The target is a bacterial BrnT family toxin.

Target sequence: MDYEWDPRKAAHNLSKHGVDFADAVVALEDENALTIEDRDSGELRFKTLGMGPYLKVLYVVHAERGNNRIRIISARRATRREIRQYYQGLDHHG

Starting minibinder sequence: SLEAIIASFLEEAKTGRMSRREFRRVRRFLSRQLMSIVEEEARQGIGNEDEFYDSEKANALQDALLPIADAFNA

All structures and effects on binding described here come from computation, and none has been measured experimentally.

## Step 1: Ser31Ala and Leu65Phe

Together, Ser31Ala in binder helix 2 and Leu65Phe in helix 3 leave predicted binding about the same, so the starting design remains the reference. Ala31 loses the serine's side-chain hydrogen bond to target Tyr87 but keeps the backbone one. Phe65 lies against target Tyr54 and Leu55, as the leucine does.

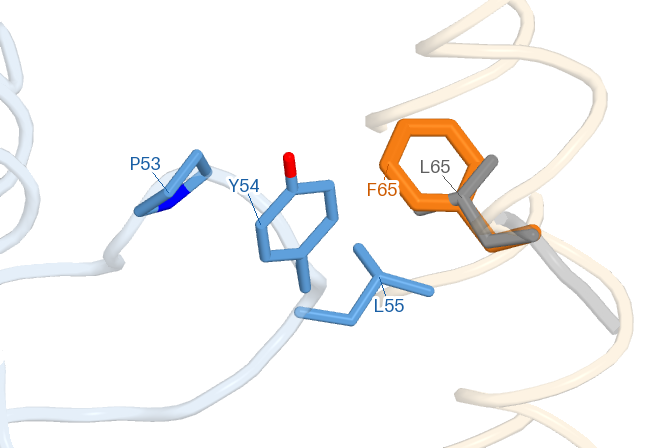
Leu65Phe near target Pro53, Tyr54 and Leu55, with the old side chain gray, the new one orange and target residues blue. Only one of the repeated predictions is pictured each time, with dashes for its possible hydrogen bonds; the text goes by what most predictions agree on, which may be fewer bonds.

## Step 2: Leu66Lys

With Leu66Lys in helix 3, the modelled interaction gets stronger, and this variant becomes the reference. Both side chains rest against target Tyr54, so the contacts do not explain the gain. Lysine may suit a partly exposed site, its aliphatic stem meeting the ring while its charged tip stays solvated.

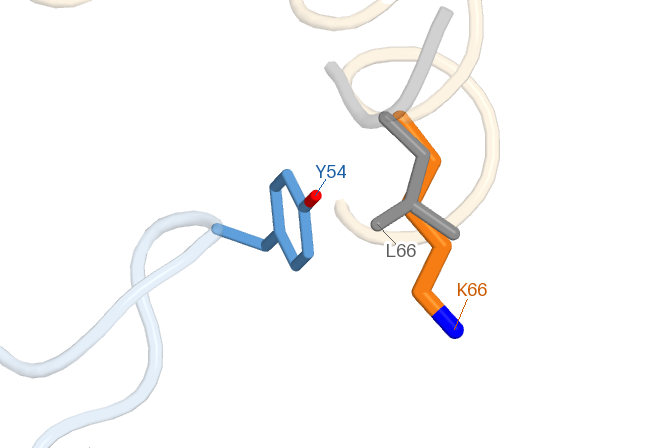
Leu66Lys beside target Tyr54.

## Step 3: Asp50Gln

Asp50Gln, in the binder loop between helices 2 and 3, is expected to hurt binding and is not kept. The aspartate forms a salt bridge with target Arg81, whereas the neutral glutamine only grazes target Thr79. Losing the charge pair is the likely cost.

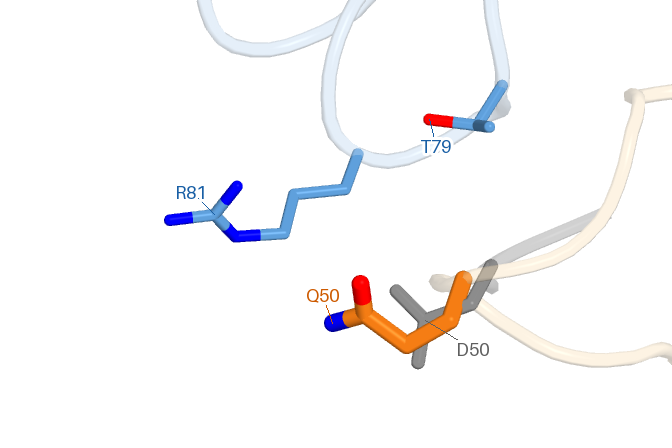
Asp50Gln with target Thr79 and Arg81.

## Step 4: Glu49Asp and Gln62Glu

The variant carrying Glu49Asp in the loop and Gln62Glu in helix 3 underperforms in silico, and the reference stands. The shorter Asp49 retains the salt bridge to target Arg80 but loses the one to Arg84. Glu62 gives up a hydrogen bond to the backbone of target Leu55 and pairs with target Lys56 and Arg77. These new salt bridges apparently fail to offset the losses, though either substitution could be responsible.

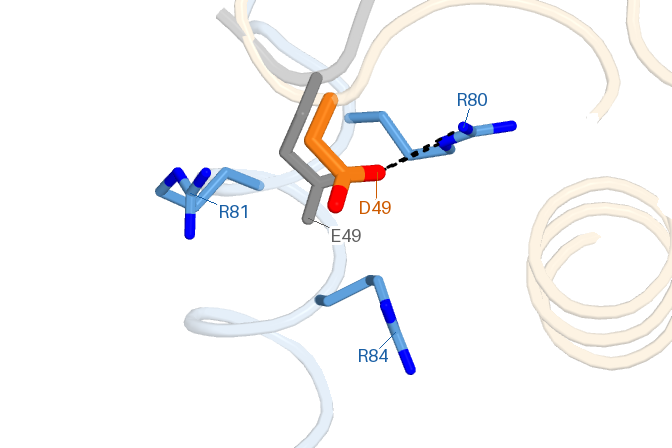
Glu49Asp among target Arg80, Arg81 and Arg84.

## Step 5: Glu41Phe

Glu41Phe in helix 2 makes the modelled interaction much weaker and is discarded. Glu41 makes only glancing contact with target Arg80, and the variant cannot be placed reliably on the target, so contacts offer little explanation. The glutamate may matter for general charge complementarity with this arginine-rich surface.

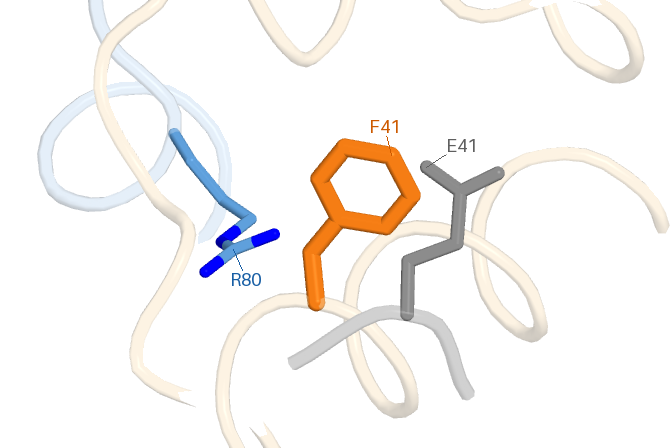
Glu41Phe near target Arg80, with the variant superimposed on the reference pose.

## Step 6: Met35Arg and Glu41Pro

With Met35Arg and Glu41Pro, both in helix 2, the binder is predicted to bind far more weakly, and neither is retained. In the reference, Met35 lies against target Arg84 and Tyr87; the variant has no trustworthy bound arrangement. Arginine could be repelled by target Arg84, and proline could disrupt the helix, but their effects are not separated.

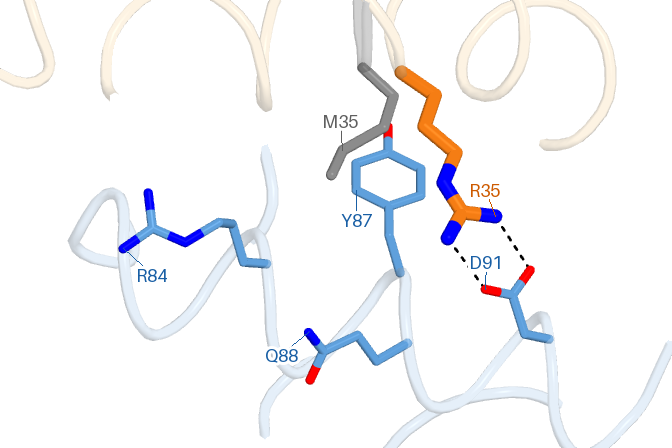
Met35Arg with target Arg84, Tyr87, Gln88 and Asp91.

## Step 7: Glu41Pro and Leu65Phe

Pairing Glu41Pro with Leu65Phe is expected to hurt binding severely, leaving the reference unchanged. The binder's placement is again too uncertain to assign contacts. Because Phe65 is tolerated against target Tyr54 and Leu55 in step 1, suspicion falls on the proline, which lacks the backbone amide hydrogen that a helix uses for hydrogen bonding.

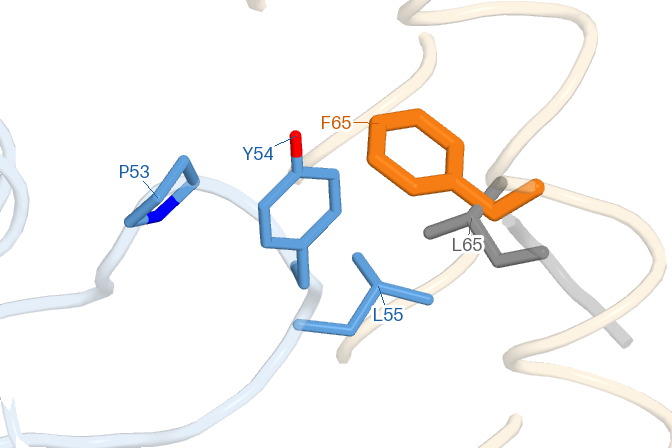
Leu65Phe alongside target Pro53, Tyr54 and Leu55.

## Step 8: Tyr53Phe

The loop substitution Tyr53Phe makes little difference in silico and is not adopted. Either residue forms a backbone-to-backbone hydrogen bond with target Ala78 and sits against target Arg80 and Ile83. The tyrosine hydroxyl therefore appears dispensable.

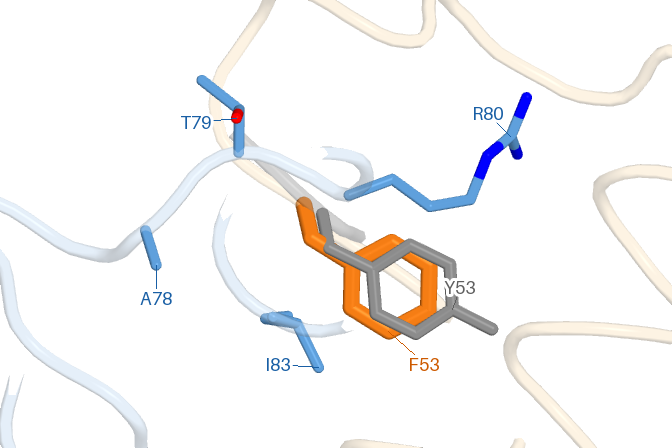
Tyr53Phe with target Ala78, Thr79, Arg80 and Ile83.

## Step 9: Gly47Glu and Asp50Ser

The modelled interaction gets weaker when the loop carries Gly47Glu and Asp50Ser, so both are dropped. Position 47 only brushes target Arg80 before and after. Ser50 loses the salt bridge to target Arg81 and finds no stable partner. Binder Glu49 also loses its salt bridges to target Arg80 and Arg84 and its backbone hydrogen bond to Arg81, suggesting a wider disturbance of the loop.

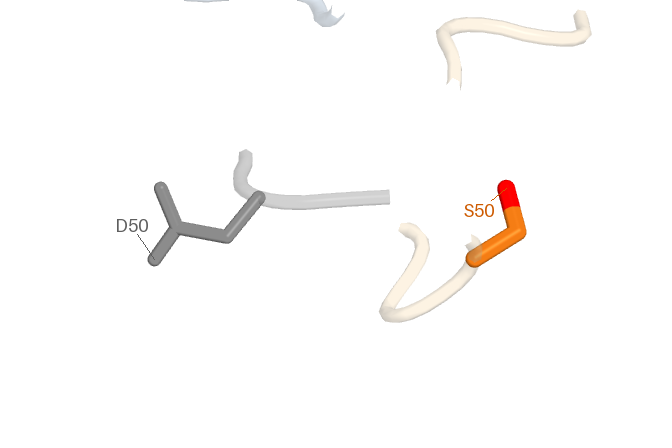
Asp50Ser, with the reference binder superimposed on the new pose and no target residue near enough to draw.

## Step 10: Phe52Glu and Leu65Phe

The combination of Phe52Glu in the loop and Leu65Phe is predicted to bind much more tightly and becomes the reference. Where Phe52 simply leans on target Arg77, Glu52 forms a salt bridge with it, hydrogen-bonds to target His17 and contacts Arg76. Phe65 keeps the contacts with target Tyr54 and Leu55. Elsewhere, binder Asp70 reaches target Tyr54, while binder Val38 leaves target Arg84. The new polar contacts make Glu52 the more plausible contributor, although it is not tested alone.

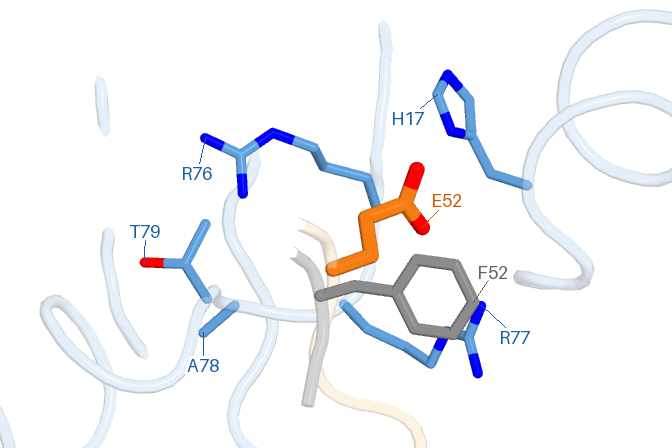
Phe52Glu with target His17, Arg76, Arg77, Ala78 and Thr79.

## Step 11: Val38Lys and Glu51Asn

A variant with Val38Lys in helix 2 and Glu51Asn in the loop underperforms by a wide margin in silico and is set aside. Val38 contacts target Arg80 and Ile83, but Lys38 keeps only Ile83, while position 51 stays peripheral. Binder Glu39 loses its salt bridge to target Arg84, and binder Glu52 no longer nestles against target His17. Both substitutions make the binder more positive, which probably suits the nearby target arginines poorly.

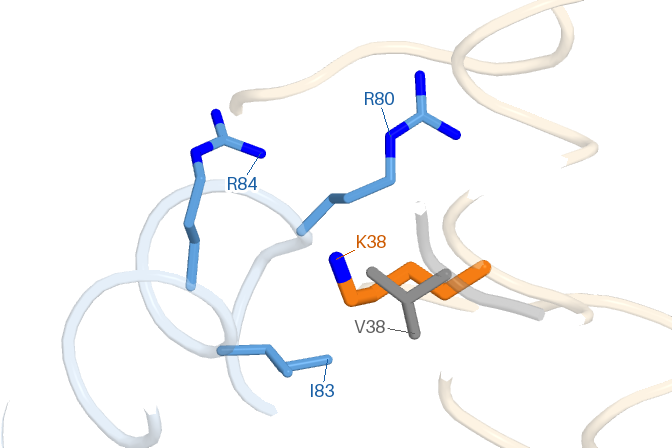
Val38Lys facing target Arg80, Ile83 and Arg84.

## Step 12: Glu49Asp and Lys66Gln

Predicted binding holds roughly steady with Glu49Asp and Lys66Gln, and the reference stays. Asp49 again bridges to target Arg80 but not Arg84, and Gln66 keeps the contact with target Tyr54. Unless the effects cancel, neither that Arg84 bridge nor a positive charge at binder position 66 is essential. This tentatively points to Gln62Glu as the liability in step 4.

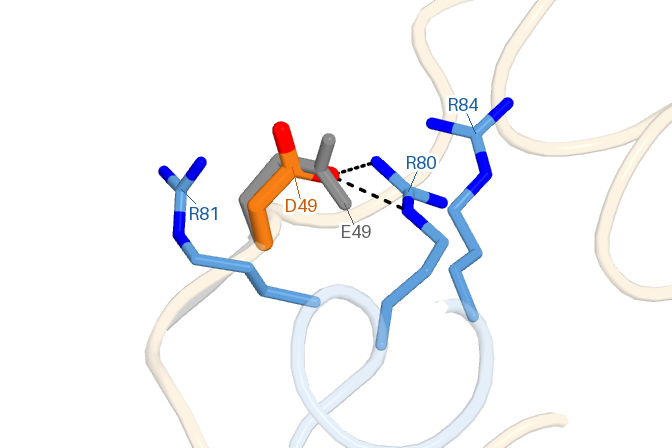
Glu49Asp next to target Arg80, Arg81 and Arg84.

## Step 13: Ser31Ile and Val38Leu

Ser31Ile and Val38Leu in helix 2 are together expected to help binding, and both enter the reference. Ser31 only skims target Met51, Leu55 and Tyr87, whereas Ile31 settles against Met51 and Leu55. Leu38 preserves the valine's contacts with target Arg80 and Ile83. Binder Arg27 gains contact with target Leu55, and binder Met35 loses it with target Arg84. Fuller hydrophobic packing may explain the gain, which belongs to the pair.

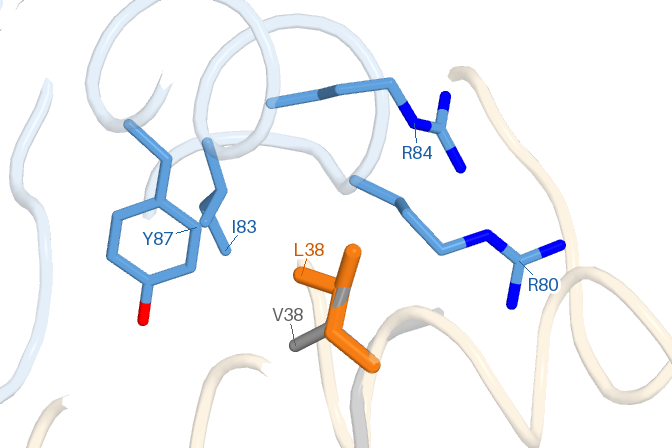
Val38Leu with target Arg80, Ile83, Arg84 and Tyr87.

## Step 14: Phe65Val

Phe65Val weakens the modelled interaction, so phenylalanine stays. Valine still touches target Tyr54 and Leu55, and binder Ile31 gains contact with target Tyr87. However, binder Tyr53, Gln62 and Asp70 lose their packing against target Arg80, Leu55 and Tyr54, respectively. A small, beta-branched residue may support helix 3 less well and shift how the binder sits.

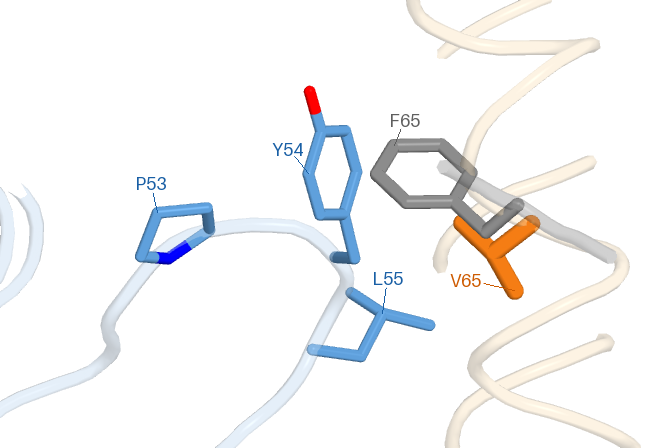
Phe65Val beside target Pro53, Tyr54 and Leu55.

## Step 15: Met35Trp and Glu52Arg

Carrying Met35Trp and Glu52Arg, the binder is predicted to bind more weakly, and the reference is unchanged. Trp35 keeps contact with target Tyr87 and adds Arg84. Arg52 loses the contacts with target His17 and Arg76 and puts a positive charge beside target Arg77, whose salt bridges to binder positions 52 and 54 disappear. Repulsion is a likely cause, though a cost from tryptophan cannot be excluded.

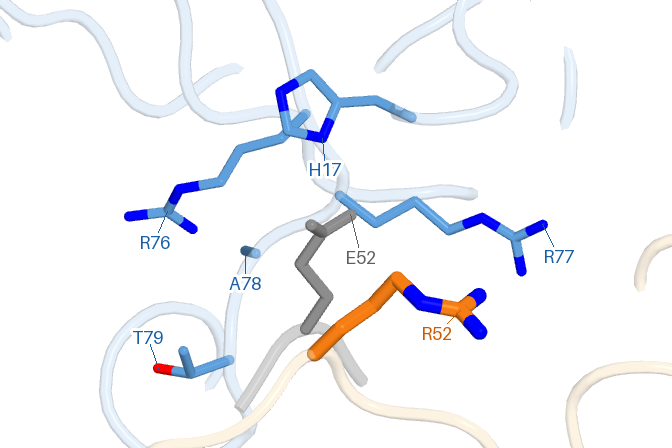
Glu52Arg near target His17, Arg76 and Arg77.

## Step 16: Glu52Gln and Gln62Tyr

Glu52Gln with Gln62Tyr performs on a par with the reference in silico and is not carried forward. Gln52 keeps the hydrogen bond to target His17 and replaces the salt bridge to target Arg77 with hydrogen bonds; binder Asp54 also loses its bridge to that arginine. Tyr62 stays against target Leu55 and Lys56 but lacks the hydrogen bond to the Leu55 backbone. Hydrogen bonding may thus stand in for charge at position 52, unless the tyrosine masks a loss.

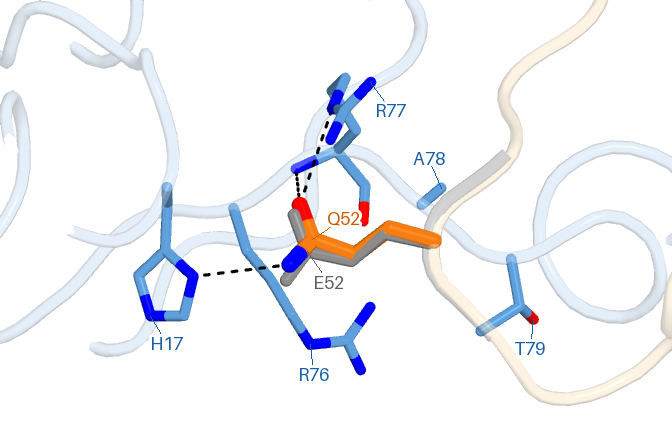
Glu52Gln near target His17, Arg76 and Arg77.

## The best design and what the target favors

The variant from step 13 ranks highest and is predicted to bind far more tightly than the starting design, with a confidently modelled interface. It carries Ser31Ile, Val38Leu, Phe52Glu, Leu65Phe and Leu66Lys.

Final sequence: SLEAIIASFLEEAKTGRMSRREFRRVRRFLIRQLMSILEEEARQGIGNEDEEYDSEKANALQDAFKPIADAFNA

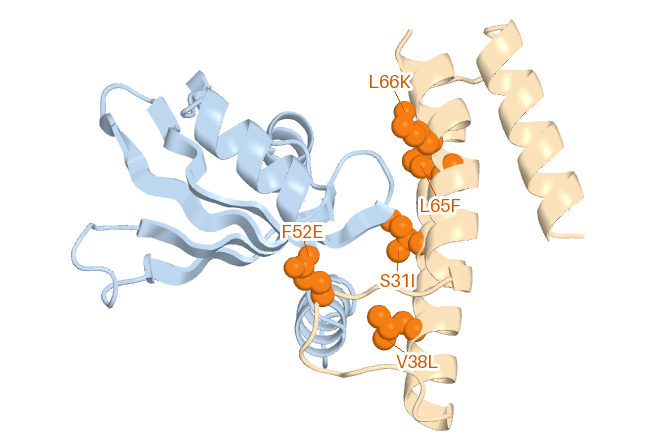
The final complex, with the target pale blue, the binder pale orange and side chains that differ from the start as orange spheres.

The predictions favor an acidic binder loop facing the target's arginines. Position 49 appears to accept glutamate or aspartate opposite target Arg80, and Asp50 pairs with target Arg81. Position 52 suits glutamate, or possibly glutamine, which can engage target His17 and Arg77. Tyrosine or phenylalanine serves at position 53, against target Arg80 and Ile83.

On the binder helices, the models favor substantial hydrophobic side chains: Ile31 against target Met51 and Leu55, Met35 against Tyr87, Leu38 against Arg80 and Ile83, and Phe65 against Tyr54 and Leu55. A long polar residue such as lysine suits position 66, beside target Tyr54.

The predictions argue against neutralizing binder Asp50, shrinking position 65 to valine, or replacing Glu41 with phenylalanine or proline. On the evidence of paired substitutions, they also disfavor positive charge at binder positions 35, 38 and 52, each of which faces a target arginine.